Substitutions in a minibinder against 60S acidic ribosomal protein P3

The target is 60S acidic ribosomal protein P3 from Magnoliopsida.

Target sequence: MGVYTFVCRSSGDEWTAKQLKGELEASAATPYELQRRLVAAASAADSAAGVQSSFAMVSPSSAVFQVRLLPIPSPP

Starting minibinder: SREEDLESIRDLLEYMPKEIKKPKDALRLLLFIFSNHAIDDVKYVIKKVKPENKELEKVFKELEGAKSMEEAIEIIRRWRKKQ

Here is the predicted structure of the unmutated complex.
Amino acid sequence: MGVYTFVCRSSGDEWTAKQLKGELEASAATPYELQRRLVAAASAADSAAGVQSSFAMVSPSSAVFQVRLLPIPSPP
Amino acid sequence: SREEDLESIRDLLEYMPKEIKKPKDALRLLLFIFSNHAIDDVKYVIKKVKPENKELEKVFKELEGAKSMEEAIEIIRRWRKKQ
């Protein structure tokens, strides 16, 4: 049920990301791999039945990435 | 949840004036926000967030009146042209 928002930046051949108002972070060589690592980090921090995510460049060297964790059905 | 959606919108809107200096980059962030959240939720948060910049305050005030994503995009495009 969580929404995780990340600010991503590129420098050289590396992309880094940090969570807005949170502690999650990751780095990777490509934005594709960065996104995969951020989804894994968010999923480890909060249980989910599925994931929706969105990525957009804001400038040539920065982006925003948002992960929505879909809730697990209510327990009995 | 709606609360988590609203918090996410607030975080992005507070991030914009701190880290984004170019109007075109602010426009891209605004489009991201409107694309990933319900327009009514974005408008609700815009009413609650006081931007540090007088020009951004004017943009937010106009966006409060938008009835659709298309109308919000037109408002943002007009401000981009002023830059």

All structures and outcomes here are computed predictions rather than measurements, and real binding may differ.

The first mutant changes binder Ser8 to Phe and His37 to Asn. Ser8, in helix 1, hydrogen bonds to target Thr5 and Gln66, and the loop residue His37 also bonds to Gln66. The mutant is a far poorer predicted binder, so the starting design remains the running best. It cannot be placed reliably on the target. The phenyl ring may be too bulky, or Asn may fail to replace His.

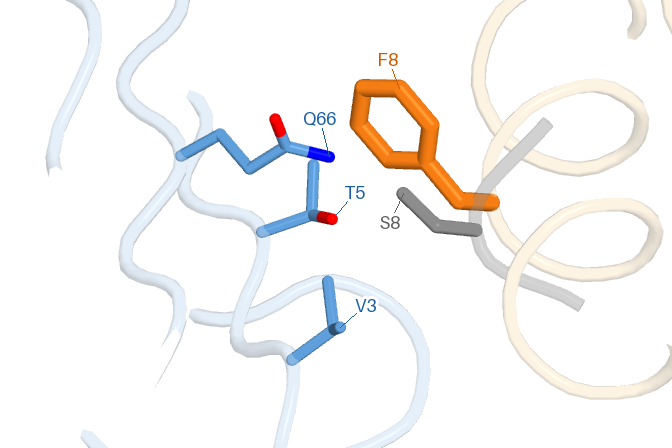
Ser8 to Phe near target Val3, Thr5 and Gln66, with the old side chain gray, the new one orange and target residues blue. In every panel, a dashed line is a polar contact in that particular model; some don't hold up in repeat predictions, and the text doesn't count them.

Next is Arg28 to Asn in helix 2, where the arginine rests against target Val58. This is predicted to bind far more tightly and becomes the running best. Asn28 keeps the contact and adds a hydrogen bond to the Val58 backbone. A short amide probably suits this strand better than a long, flexible, charged side chain.

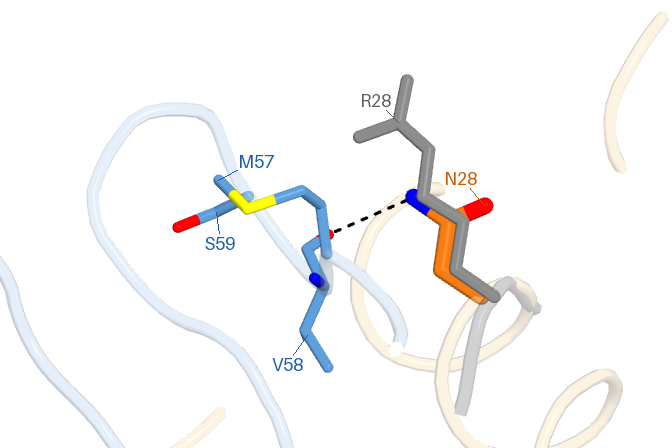
Arg28 to Asn beside target Met57, Val58 and Ser59.

Asp25 to Tyr comes with Ala38 to Pro. Asp25, in helix 2, lies against target Val58 and Ser59, while the loop residue Ala38 has no lasting target contact. Predicted binding is about the same, and neither substitution is kept. Tyr25 extends to target Pro60 and Pro38 stays off the interface, so the wider contact brings no evident gain.

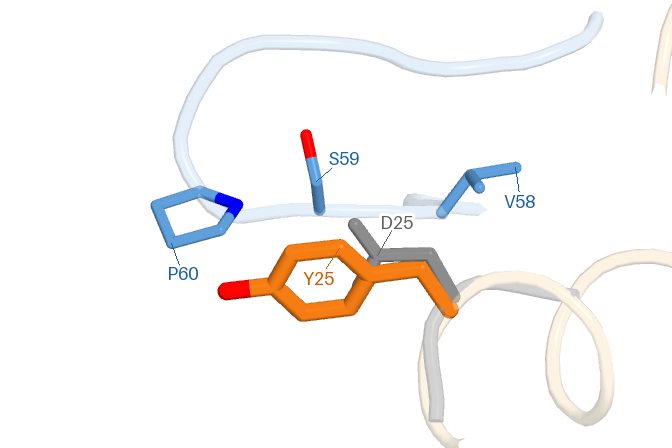
Asp25 to Tyr with target Val58, Ser59 and Pro60.

Ile20 to Leu alters a binder loop residue that grazes target Val58. Predicted binding hardly changes, and Ile20 stays. Leucine sits more fully against Val58, but the two similar hydrophobic side chains seem interchangeable here.

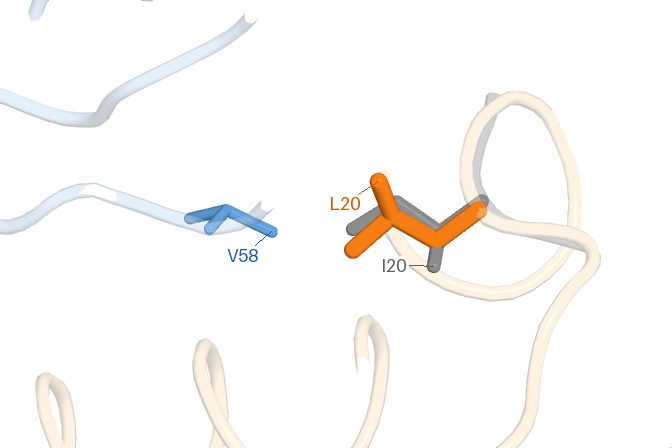
Ile20 to Leu next to target Val58.

Met16 to Ala shortens a helix 1 residue with no consistent target contact. The mutant is predicted to bind far more weakly and is dropped. Ala16 only brushes target Leu20, but its neighbors rearrange. Binder Leu12 loses target Leu20, Glu14 loses its salt bridge to target Lys21, and Tyr15 trades target Val7 for Lys21, while Glu19 gains a backbone hydrogen bond with target Arg9. The methionine probably helps position helix 1 from within the binder.

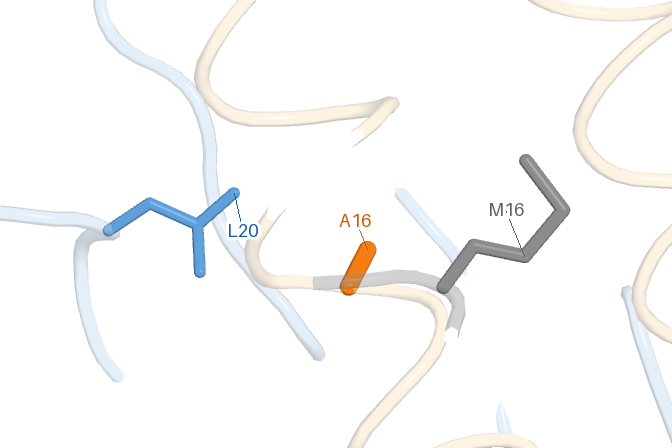
Met16 to Ala near target Leu20.

Lys81 to Ala is in helix 5, off the interface. The result is an equivalent predicted binder and is not kept. Alanine makes no lasting target contact either, which likely explains the indifference.

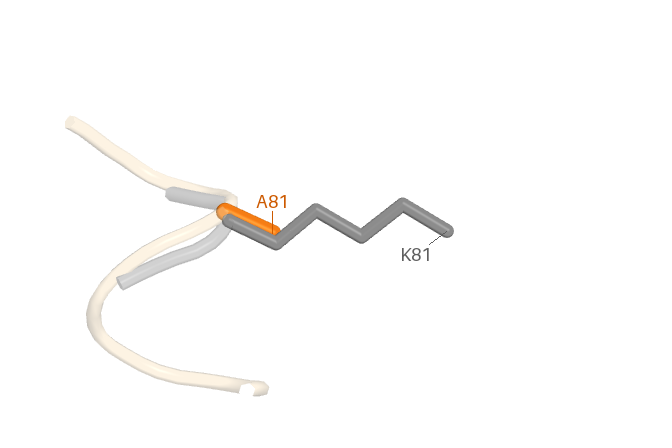
Lys81 to Ala, with no target residue close enough to draw.

Asp11 to Ala, Glu14 to Lys and Asp25 to Glu are tested together. Asp11 and Glu14 form salt bridges with target Lys21, Asp11 also touches target Leu20, and Asp25 meets target Val58 and Ser59. This is a much poorer predicted binder and is discarded. Ala11 and Glu25 preserve the packing, but both salt bridges disappear and Lys14 disengages. Removing the acids and adding a positive charge near target Lys21 is the likely cause, though no substitution is isolated.

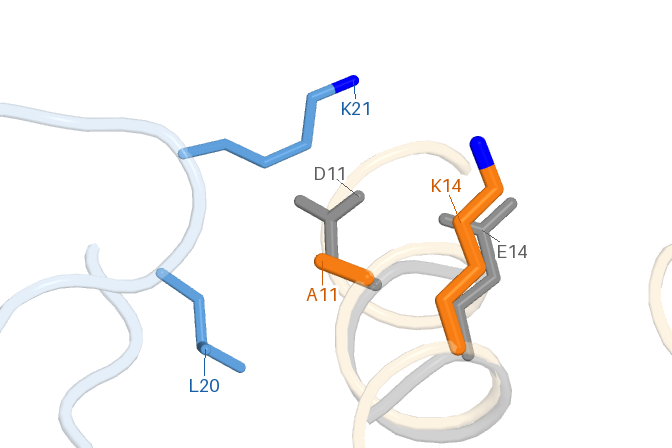
Asp11 to Ala and Glu14 to Lys with target Leu20 and Lys21.

In helix 2, Asp25 to His joins Leu29 to Val and Ser35 to Glu. Asp25 touches target Val58 and Ser59, Leu29 touches target Val64, and Ser35 has no regular partner. Predicted binding stays level, and the running best stands. His25 keeps the same contacts, Val29 meets Val58 instead of Val64, and Glu35 remains unengaged. One hydrophobic contact may be compensating for another.

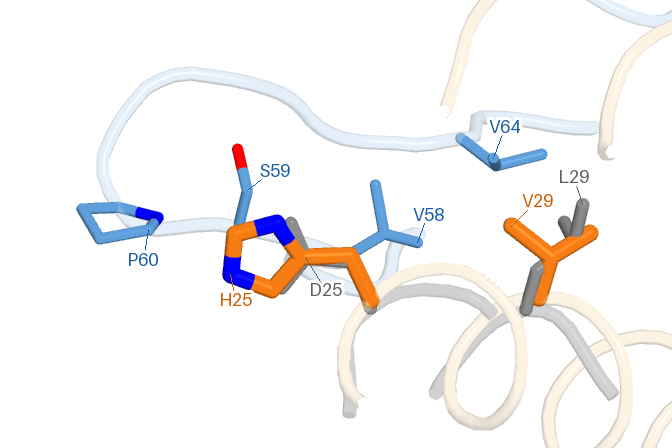
Asp25 to His and Leu29 to Val among target Val58, Ser59, Pro60 and Val64.

Another mutant pairs Asp25 to Asn, again beside target Val58 and Ser59, with Asn36 to Lys. Asn36 hydrogen bonds to target Ser54 and makes a backbone hydrogen bond with target Arg68. The pair is predicted to bind much more weakly and is set aside. Asn25 retains its contacts, whereas Lys36 merely leans on Ser54, with both bonds gone. Given the tolerance of position 25 so far, Lys36 is the likelier cause.

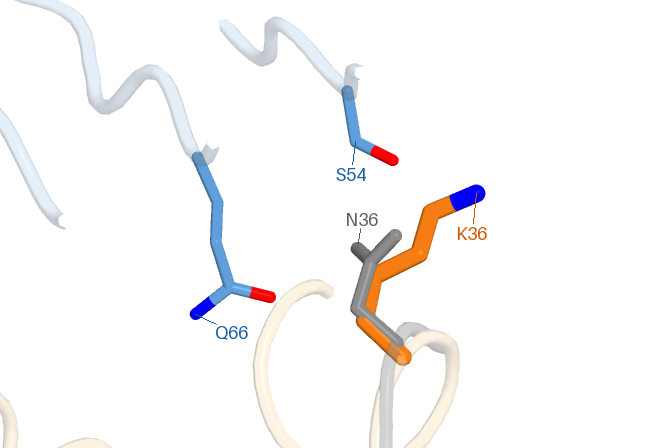
Asn36 to Lys near target Ser54 and Gln66.

Ser1 to Tyr enlarges the binder's N-terminal residue, which lightly touches target Met1. It gives a far poorer predicted binder, so Ser1 stays. Tyrosine makes the same faint contact, leaving the drop unexplained.

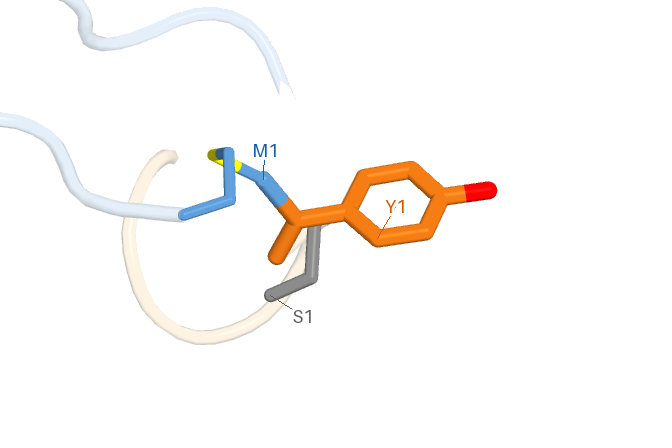
Ser1 to Tyr beside target Met1.

Glu19 to Asp shortens a helix 1 acid that forms a salt bridge with target Arg9. This mutant is predicted to bind more weakly and is not kept. The salt bridge survives, so the contacts offer no explanation, although aspartate's lower helix propensity might contribute.

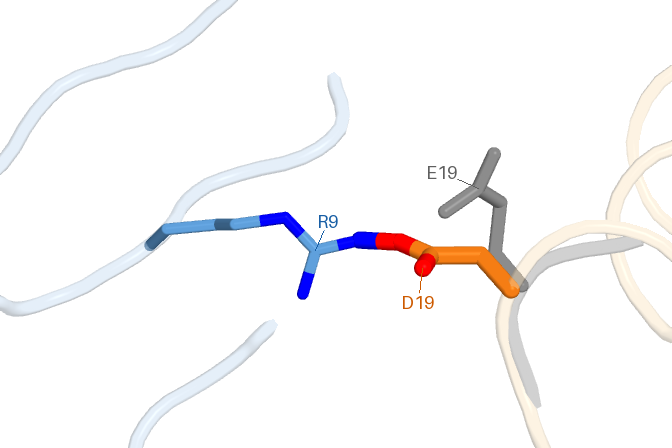
Glu19 to Asp with target Arg9.

Asp5 to Glu lengthens the helix 1 acid paired with target Arg68. Predicted binding is essentially unchanged, and Asp5 remains. Glutamate forms the same salt bridge, suggesting that either length can deliver the charge.

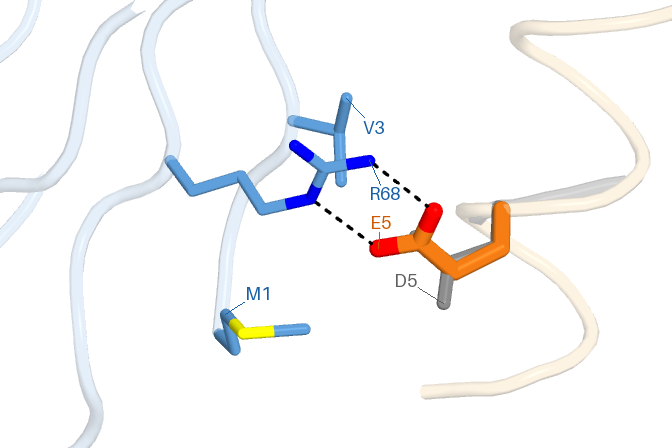
Asp5 to Glu near target Met1, Val3 and Arg68.

Ser8 to Ala is now combined with Asp25 to Tyr and Ala38 to Pro. Ser8 hydrogen bonds to target Thr5 and Gln66, Asp25 contacts target Val58 and Ser59, and Ala38 is off the interface. This is a better predicted binder, and all three substitutions enter the running best. Ala8 lightly touches target Val3, Thr5 and Gln66, Tyr25 adds target Pro60, and Pro38 stays clear. The latter two substitutions were neutral on the same background, so Ala8 makes the difference, at least in their company. A small, helix-favoring residue may be worth more here than serine's hydrogen bonds.

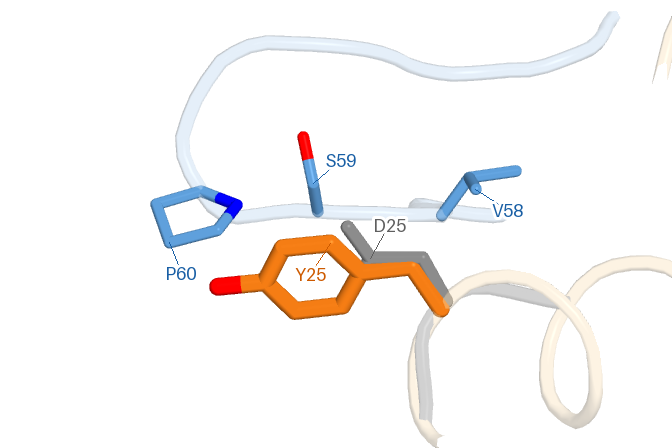
Asp25 to Tyr alongside target Val58, Ser59 and Pro60.

Asp11 to Met, Glu19 to Gln and Ile20 to Phe follow. Asp11 touches target Leu20 and pairs with Lys21, Glu19 pairs with target Arg9, and Ile20 skims target Val58. Predicted binding is far weaker, and the mutant is dropped. Met11 keeps the packing without the salt bridge, Gln19 only grazes Arg9, and Phe20 loses contact. Binder Glu7 picks up a salt bridge to Lys21, while Leu12 loses target Leu20. Neutralizing the acids plausibly hurts, but the bulkier Phe20 could too.

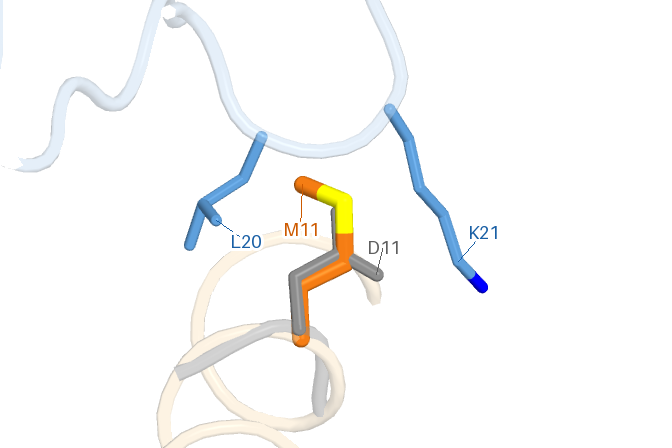
Asp11 to Met against target Leu20 and Lys21.

Pro17 to Ile in helix 1 and Lys82 to Gln in helix 5 change residues without lasting target contacts. The mutant is predicted to bind more tightly and becomes the running best. Neither new residue engages the target, but binder Leu29 gains target Val58 and Glu19 loses its salt bridge to target Arg9. Replacing a helical proline may let the binder settle differently, although the substitutions are not tested separately.

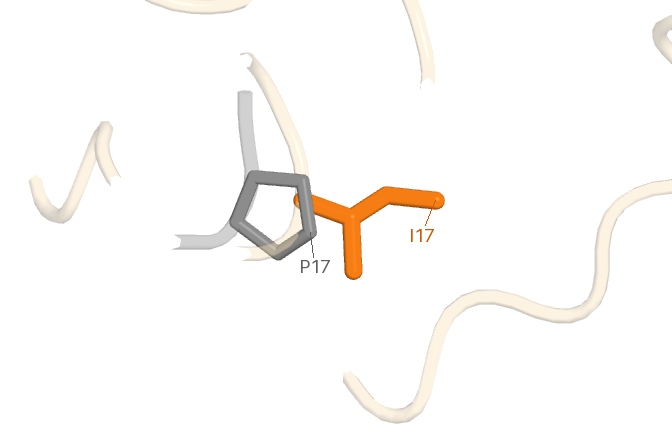
Pro17 to Ile, with no target residue near enough to show.

Glu4 to Val is paired with Ala8 to Leu. Glu4 brushes target Met1, Gly2 and Val3, and Ala8 brushes target Val3, Thr5 and Gln66. The result is a poorer predicted binder and is not kept. Val4 loses contact, Leu8 rests on Val3, and the salt bridges from binder Asp5 to target Arg68 and binder Glu14 to target Lys21 vanish. The larger residue at position 8 may displace helix 1, which would also fit the Phe8 mutant.

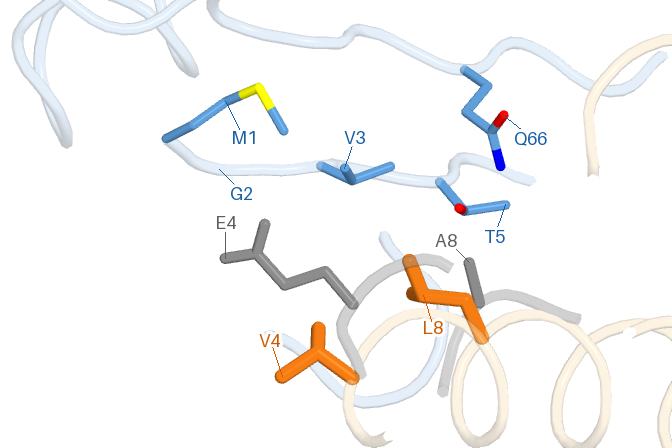
Ala8 to Leu and Glu4 to Val near target Met1, Gly2, Val3, Thr5 and Gln66.

Tyr25 to Trp comes with Asn28 to Val. Tyr25 covers target Val58, Ser59 and Pro60, and Asn28 touches Val58 and bonds to its backbone. This mutant is predicted to bind far more weakly and is discarded. Trp25 misses Pro60, Val28 disengages, and binder Asp11 and Glu14 lose target Leu20 and the Lys21 salt bridge, respectively. Valine's side chain cannot hydrogen bond, which probably matters, though Trp25 may share the blame.

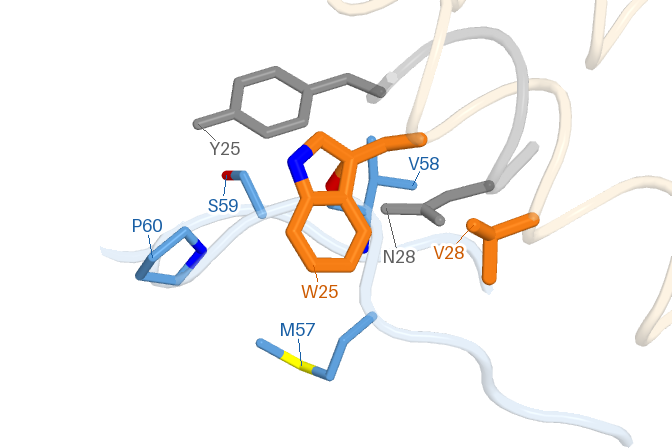
Tyr25 to Trp and Asn28 to Val beside target Met57, Val58, Ser59 and Pro60.

The best design overall carries Ser8 to Ala, Pro17 to Ile, Asp25 to Tyr, Arg28 to Asn, Ala38 to Pro and Lys82 to Gln. It is a far better predicted binder than the start, with a confidently modelled interface.

Final sequence: SREEDLEAIRDLLEYMIKEIKKPKYALNLLLFIFSNHPIDDVKYVIKKVKPENKELEKVFKELEGAKSMEEAIEIIRRWRKQQ

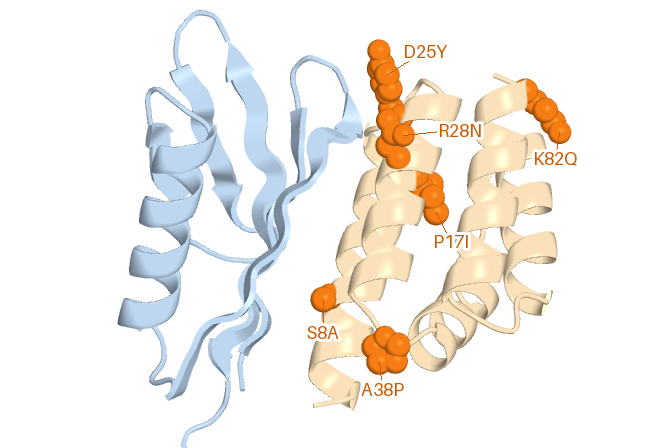
The final complex, with the target pale blue, the binder pale orange and side chains that differ from the start as orange spheres.

Against this target, the predictions favor a hydrophobic center flanked by polar contacts. Binder Leu12 and Tyr15 cover target Thr5, Val7 and Leu20, while binder Leu29 and Phe32 cover the strand surface around target Ala56, Val58 and Val64. The clearest gain is Asn28, whose short amide reaches the target Val58 backbone. Hydrogen bonds from Asn36 and His37 to target Ser54, Arg68 and Gln66 also look worth keeping, as do acids at 11 and 14 facing target Lys21, though that evidence comes from combined substitutions. Either acid suits position 5 opposite target Arg68, and Glu is preferred to Asp at 19.

The predictions also favor a small residue at binder position 8, Met at 16, and Ile17 together with Gln82, while position 25 accepts Asp, His or Tyr. They argue against bulk at 8, Tyr at 1, Ala at 16, and combinations that strip away the acids near target Lys21 or the amides at binder positions 28 and 36.